# Mutations in an antibody Fv directed at a DUF1364 protein

The target is a DUF1364 domain-containing protein from Pseudomonadota.

Target sequence: MNPKLRQSARGRECTLRLAGACNRNPETTVLCHVKTGGMGRKCPDTAAFFGCSDCHSIYDRADSRWMDYGQDYLAAQALRALVETHEIWKTEGLLNA

Starting Fv, with VH and VL each numbered sequentially: VH: EVQLVQSGAEVKKPGSSVKVSCKASGYIFTTLSMHWVRQAPGQSLEWIGYIYPRDGETDYNQKFKNRATLTVDNPTNTAYMELSSLRSEDTAFYYCVNKYKFGSYWGQGTLVTVSS VL: DIQLTQSPSTLSASVGDRVTITCRASESLSKHGKNHLTWFQQKPGKAPKLLMYAASNLASGVPSRFSGSGSGTEFTLTISSLQPDDFATYYCQQNVYPPWSFGQGTKVEVK

Folding the sequences together gives this model.
Amino acid sequence: MNPKLRQSARGRECTLRLAGACNRNPETTVLCHVKTGGMGRKCPDTAAFFGCSDCHSIYDRADSRWMDYGQDYLAAQALRALVETHEIWKTEGLLNA
Amino acid sequence: EVQLVQSGAEVKKPGSSVKVSCKASGYIFTTLSMHWVRQAPGQSLEWIGYIYPRDGETDYNQKFKNRATLTVDNPTNTAYMELSSLRSEDTAFYYCVNKYKFGSYWGQGTLVTVSS
Amino acid sequence: DIQLTQSPSTLSASVGDRVTITCRASESLSKHGKNHLTWFQQKPGKAPKLLMYAASNLASGVPSRFSGSGSGTEFTLTISSLQPDDFATYYCQQNVYPPWSFGQGTKVEVK
Repeated sequence: MNPKLRQSARGRECTLRLAGACNRNPETTVLCHVKTGGMGRKCPDTAAFFGCSDCHSIYDRADSRWMDYGQDYLAAQALRALVETHEIWKTEGLLNA
Repeated sequence: EVQLVQSGAEVKKPGSSVKVSCKASGYIFTTLSMHWVRQAPGQSLEWIGYIYPRDGETDYNQKFKNRATLTVDNPTNTAYMELSSLRSEDTAFYYCVNKYKFGSYWGQGTLVTVSS
Repeated sequence: DIQLTQSPSTLSASVGDRVTITCRASESLSKHGKNHLTWFQQKPGKAPKLLMYAASNLASGVPSRFSGSGSGTEFTLTISSLQPDDFATYYCQQNVYPPWSFGQGTKVEVK
């Protein structure tokens, strides 16, 4: 796994941007892994996006507000966020193997 | 490095509009919100709103929602703030602002003077 | 909307003094274990300069005589030994959620 990818999230704007919940505070941003449904399986750091503290907590279901969103909506936003995050990584030369 | 360069000072009459530009460099323009903040002479800072350039999403301070319009031109890395129906109380320095990598980056400011 | 109130509004001090500025918020700025309070320094005719983020972290290039503390609704900025370059106006800002709010400012001036 690539520690540069995890560091790349720090201080950067959230790519998930959940409606009504995203705090838009880049100071809170961490690497947020996509959920693939496998119990106990860890996604590689490339299967991730930048999530602010609010969006991350909702996406991981640590925050009860996740119940206010349709699961199709959350999956669609995660896919979009993944694509946007990969474009940033590609532009900044962070995808090296 | 992030740099934000704004258009020059403007003198306007009450009832007119002003459009301030902010040209960005040093980062991927579509990936950061651009905020606009103003400061009347001798007073505190006041948030106007933001625009997210990738999709054009905006949000405004309720005080400005009917008079302010935030736009971008992504090919030129330029953000715009338009304020209509100007009053003398709108005399202020107007700043574009973003946050990146635990820094806060401000344009040099644009003085807009509204006088009859 | 979150309201921020600074105290004092004006502070007269001499070089070498310990200076403390307070920012009080109308609701908690603590979220997910972080305090979303920013400090800016502004000199006349200049844009504000970032001083502190997340209440207690120094921004790049800021001298270590500046420190920040607090949580919840009460925050302080401290200058341990005031220098001539530190005579300025200081603003707190909340970044919990939009709209951004700013304190009314604290002017630190020569005694």

All structures and binding effects described here are computed predictions, not measurements.

## 1. VL H32->N + P98->S

Per the model, VL H32->N + P98->S probably lowers affinity. In CDR-L1, H32 rests against target S53 and hydrogen-bonds to target D54, while P98 in CDR-L3 only grazes target N23. The shorter asparagine may not reach D54, but the variant has no reliable pose in which to check this.

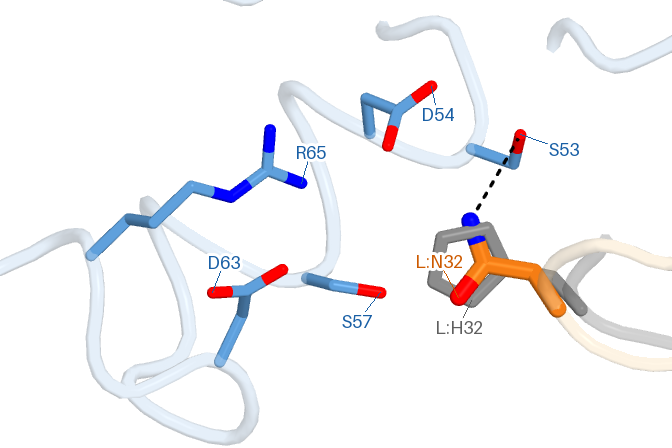
VL H32->N beside target S53, D54 and S57, with the old side chain gray, the new one orange and target residues blue. Throughout, dashed lines are the polar contacts of just the one model drawn; the description keeps to bonds found in a majority of the models.

## 2. VH K101->R + VL H32->N + P98->S

With VH K101->R added to the same VL pair, the interface is predicted to bind far worse than in the working design, and the pose is uncertain. K101, in CDR-H3, hydrogen-bonds to the backbone of target S8 and G11, close to the like-charged target R12. The steeper decline than in trial 1 suggests that the bulkier arginine fits poorly here.

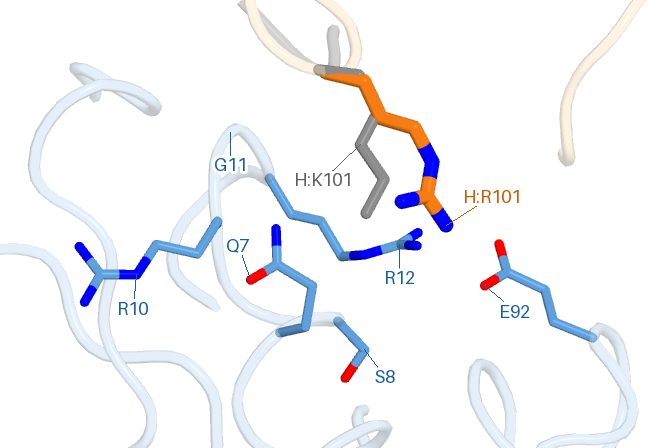
VH K101->R near target S8, G11 and R12, superposed on the earlier pose.

## 3. VH R54->K + K101->S + VL N95->L

The computed effect of VH R54->K + K101->S + VL N95->L on binding is strongly negative. R54, in CDR-H2, forms a salt bridge with target E84, and N95, in CDR-L3, hydrogen-bonds to target N25. Lysine keeps the charge at 54, but serine shortens 101 and leucine has no polar side-chain group for N25. No dependable pose emerges, and the three contributions cannot be separated.

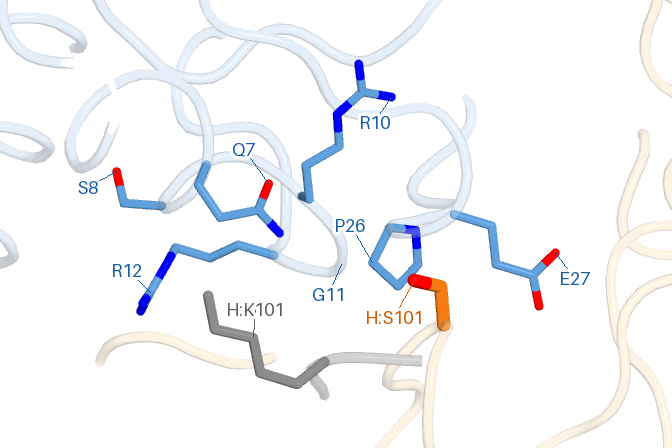
VH K101->S near target S8, G11 and R12, superposed on the earlier pose.

## 4. VH Y52->Q + VL H32->Q + H36->N

The VH Y52->Q + VL H32->Q + H36->N variant may well bind much less tightly than the working design. Three rings give way to amides: Y52 in CDR-H2 hydrogen-bonds to target R17, and the CDR-L1 histidines do so to target D54 and N25. Amides can form such bonds but offer less packing surface, which may be why the model cannot place this variant with confidence.

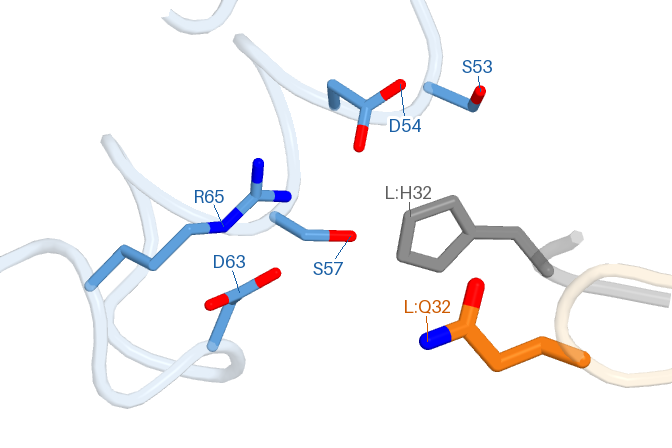
VL H32->Q near target S53, D54 and S57, superposed on the earlier pose.

## 5. VH L32->H + Y52->D

VH L32->H + Y52->D likely favors complex formation, and the variant becomes the working design. In CDR-H1, leucine only lies against target E13, whereas histidine contacts both R12 and E13 and hydrogen-bonds to the E13 backbone. D52 trades the tyrosine's contacts for salt bridges with target R17 and R24, though it sits near the like-charged E13. Elsewhere, VL H36 loses contact with target T28.

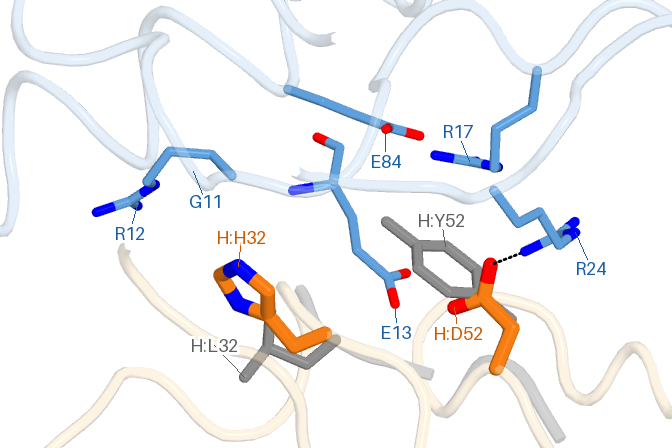
VH L32->H + Y52->D among target R12, E13, R17 and R24.

## 6. VH R54->L + K101->Y

With VH R54->L + K101->Y, the modelled complex seems far more loosely bound, and its pose is unresolved. Leucine cannot maintain the salt bridge to target E84, and tyrosine puts a rigid ring where a flexible lysine lies against target R12. Removing two charges that sit near target R17 and R12 apparently does not compensate.

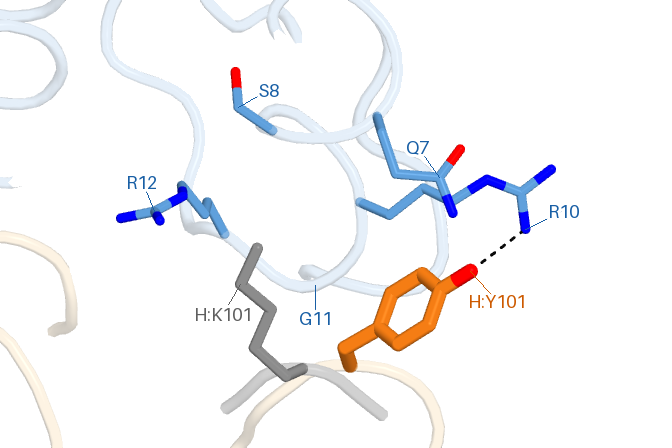
VH K101->Y beside target R10, G11 and R12.

## 7. VL P98->S

Per the model, VL P98->S alone probably lowers affinity sharply. The proline scarcely reaches target N23 and the variant has no trustworthy pose, so contacts do not explain the loss. Proline restricts the backbone, and replacing it may unsettle CDR-L3 in this sequence context.

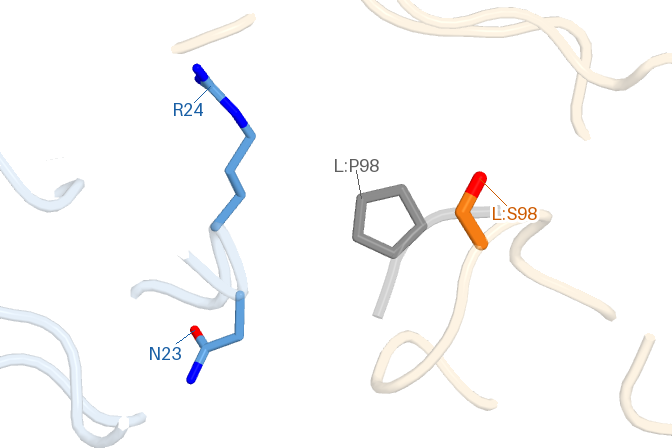
VL P98->S near target N23 and R24, superposed on the earlier pose.

## 8. VH H32->L

For the VH H32->L reversion, the interface is predicted to bind much worse, with no settled pose. Leucine cannot supply the histidine's hydrogen bond to the backbone of target E13. Because VH D52 is still present, the result points to the histidine as the source of the gain in trial 5.

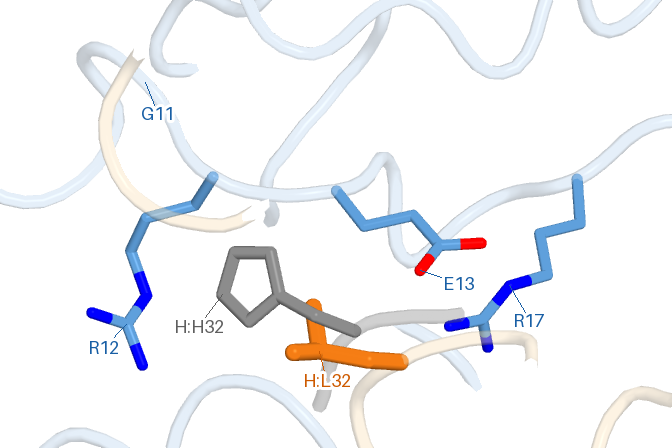
VH H32->L beside target G11, R12 and E13.

## 9. VH K99->H

The predicted effect of VH K99->H on binding is strongly negative. This CDR-H3 lysine only brushes target P26 and E27, and the variant cannot be placed reliably, so contacts say little. A shorter, mostly neutral histidine may lose a longer-range attraction to E27.

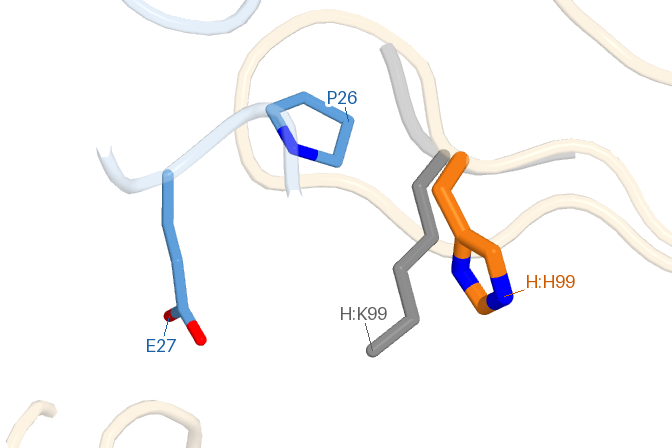
VH K99->H near target P26 and E27.

## 10. VH H32->Y

Taken alone, VH H32->Y may well leave the Fv binding far less tightly than the working design. Its pose is indeterminate. Since both leucine and tyrosine fare badly, the site probably needs histidine's compact ring, with a donor positioned for the backbone of target E13.

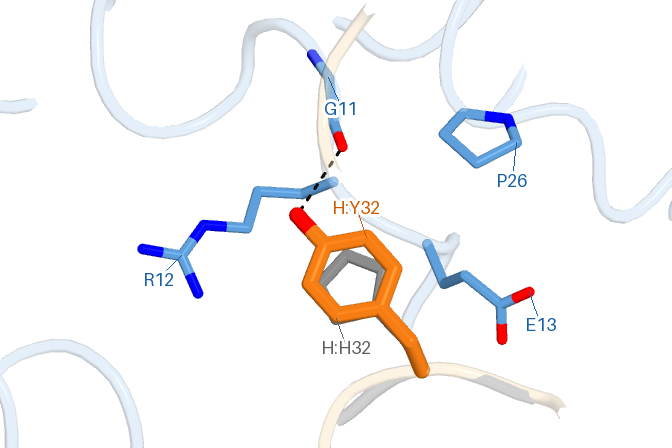
VH H32->Y beside target G11, R12 and E13.

## 11. VH D52->Y

VH D52->Y likely favors complex formation and is carried forward. The salt bridges to target R17 and R24 disappear, but the restored tyrosine packs against target E13 and R17 and hydrogen-bonds to R17. A neutral ring plausibly suits this mixed-charge patch better than an acid beside E13. Elsewhere, VH K101 gains a hydrogen bond to the target R10 backbone and VL K31 packs against target D54, while VL N95 loses a bond to target E27.

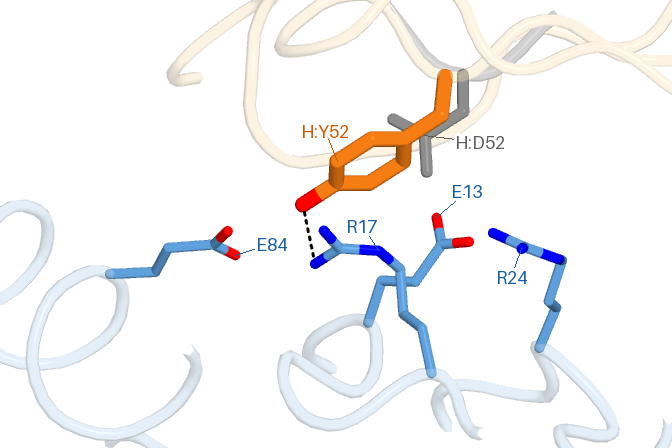
VH D52->Y among target E13, R17 and R24.

## 12. VL Y97->N + P98->S + P99->Q

With VL Y97->N + P98->S + P99->Q, the modelled complex seems far more tightly bound, and this becomes the working design. None of the three old CDR-L3 residues holds a persistent target contact. Now S98 forms a backbone-to-backbone hydrogen bond with target N23 and packs against target R24, while N97 skims N23 and Q99 makes no lasting contact. VL H36 gains packing on target N25, although VH E57 loses its salt bridge to R24.

P98->S alone is strongly unfavorable in trial 7, albeit with VH D52 present. The three mutations may therefore act together, reshaping the loop so that its backbone meets the target.

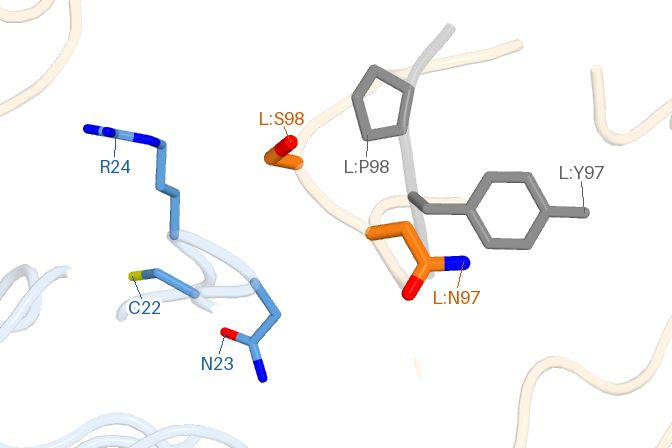
VL Y97->N + P98->S beside target C22, N23 and R24, with the old binder superposed on the new pose.

## 13. VH R54->Q + Y100->N + K101->Y

Per the model, VH R54->Q + Y100->N + K101->Y probably lowers affinity greatly, and no credible pose is found. R54 now bridges both target E84 and E87, which neutral glutamine cannot do. In CDR-H3, Y100 lightly touches target G11, R12 and E92, and K101 lies along G11 and R12. As in trials 3 and 6, positions 54 and 101 change together, so neither can be singled out.

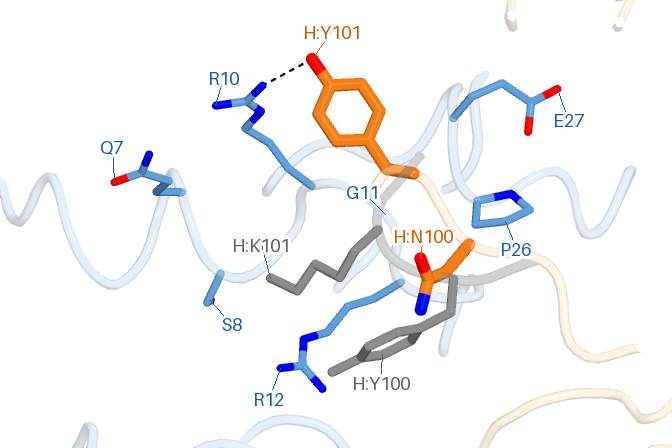
VH Y100->N + K101->Y near target R10, G11 and R12.

## 14. VH Y50->S + Y52->W

For the VH Y50->S + Y52->W variant, the interface is expected to bind far worse. Y50 packs against and hydrogen-bonds to target R24, whereas the small serine makes no stable contact. W52 covers target E13 and R17 but lacks the tyrosine's hydrogen bond to R17. Contacts gained by VL N95 and S98 apparently cannot offset this weaker hold on both arginines.

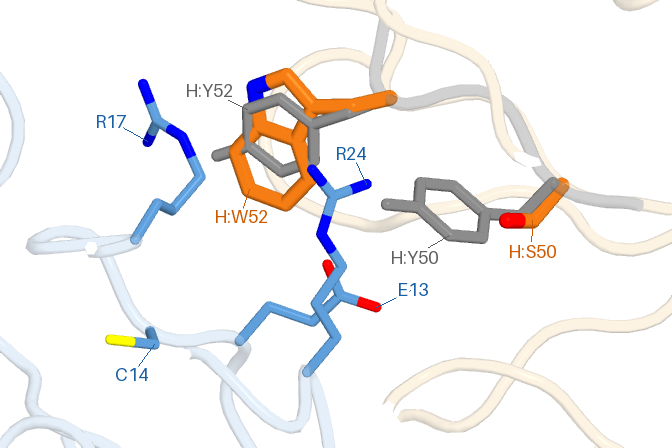
VH Y50->S + Y52->W beside target E13, R17 and R24.

## 15. VH Y100->R + VL Y53->T

The computed effect of VH Y100->R + VL Y53->T on binding is strongly negative. R100 brings a positive charge close to target R12, and VH H32 loses both its packing on R12 and its bond to the target E13 backbone. In the VL framework, T53 still contacts target E27 as the tyrosine does. Repulsion at R12 is a plausible cause, though neither mutation is tested alone.

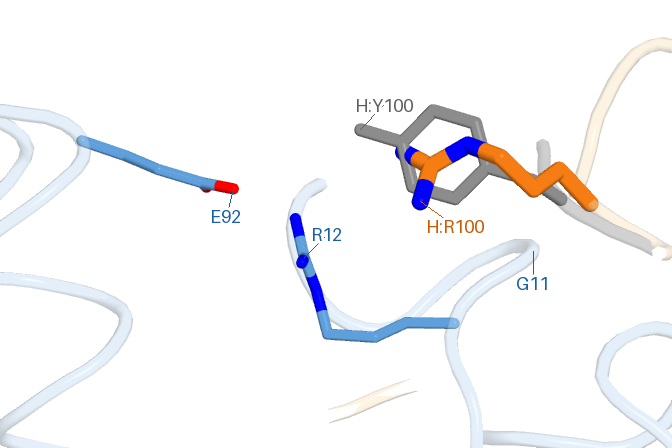
VH Y100->R near target G11, R12 and E92.

## What the predictions favor

The best design is that of trial 12, carrying VH L32->H and VL Y97->N + P98->S + P99->Q. It is predicted to bind far better than the start, with a confidently modelled interface.

Final Fv: VH: EVQLVQSGAEVKKPGSSVKVSCKASGYIFTTHSMHWVRQAPGQSLEWIGYIYPRDGETDYNQKFKNRATLTVDNPTNTAYMELSSLRSEDTAFYYCVNKYKFGSYWGQGTLVTVSS VL: DIQLTQSPSTLSASVGDRVTITCRASESLSKHGKNHLTWFQQKPGKAPKLLMYAASNLASGVPSRFSGSGSGTEFTLTISSLQPDDFATYYCQQNVNSQWSFGQGTKVEVK

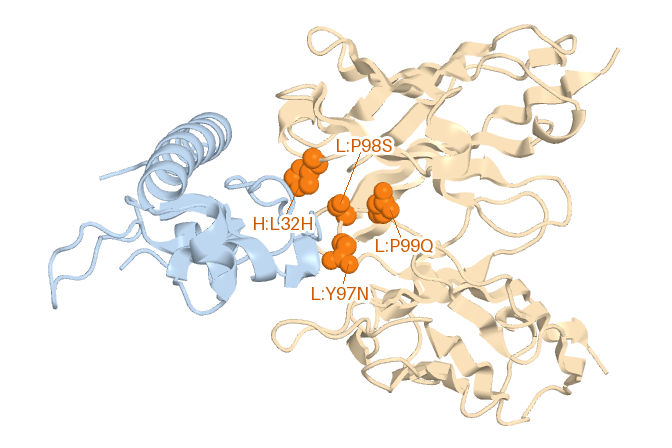
The final complex, with the target pale blue, the binder pale orange and side chains that differ from the start as orange spheres.

The clearest preferences are histidine at VH 32, bonding to the target E13 backbone, and tyrosine at VH 52, against target R17. The predictions also favor lysine at VH 99, near target E27, and a remodelled CDR-L3 whose S98 backbone meets target N23.

Other positions are supported only by combined mutations. In VH, these are Y50 against target R24, R54 facing target E84 and E87, and K101 along target G11 and R12. In VL, they are H32 bonding to target D54, S57 and D63, and the polar H36 and N95 at target N25.

The predictions disfavor an acid at VH 52, leucine or tyrosine at VH 32, and P98->S on its own in VL. More tentatively, they argue against added positive charge beside target R12 and against giving up the tyrosine hydrogen bonds to target R17 and R24.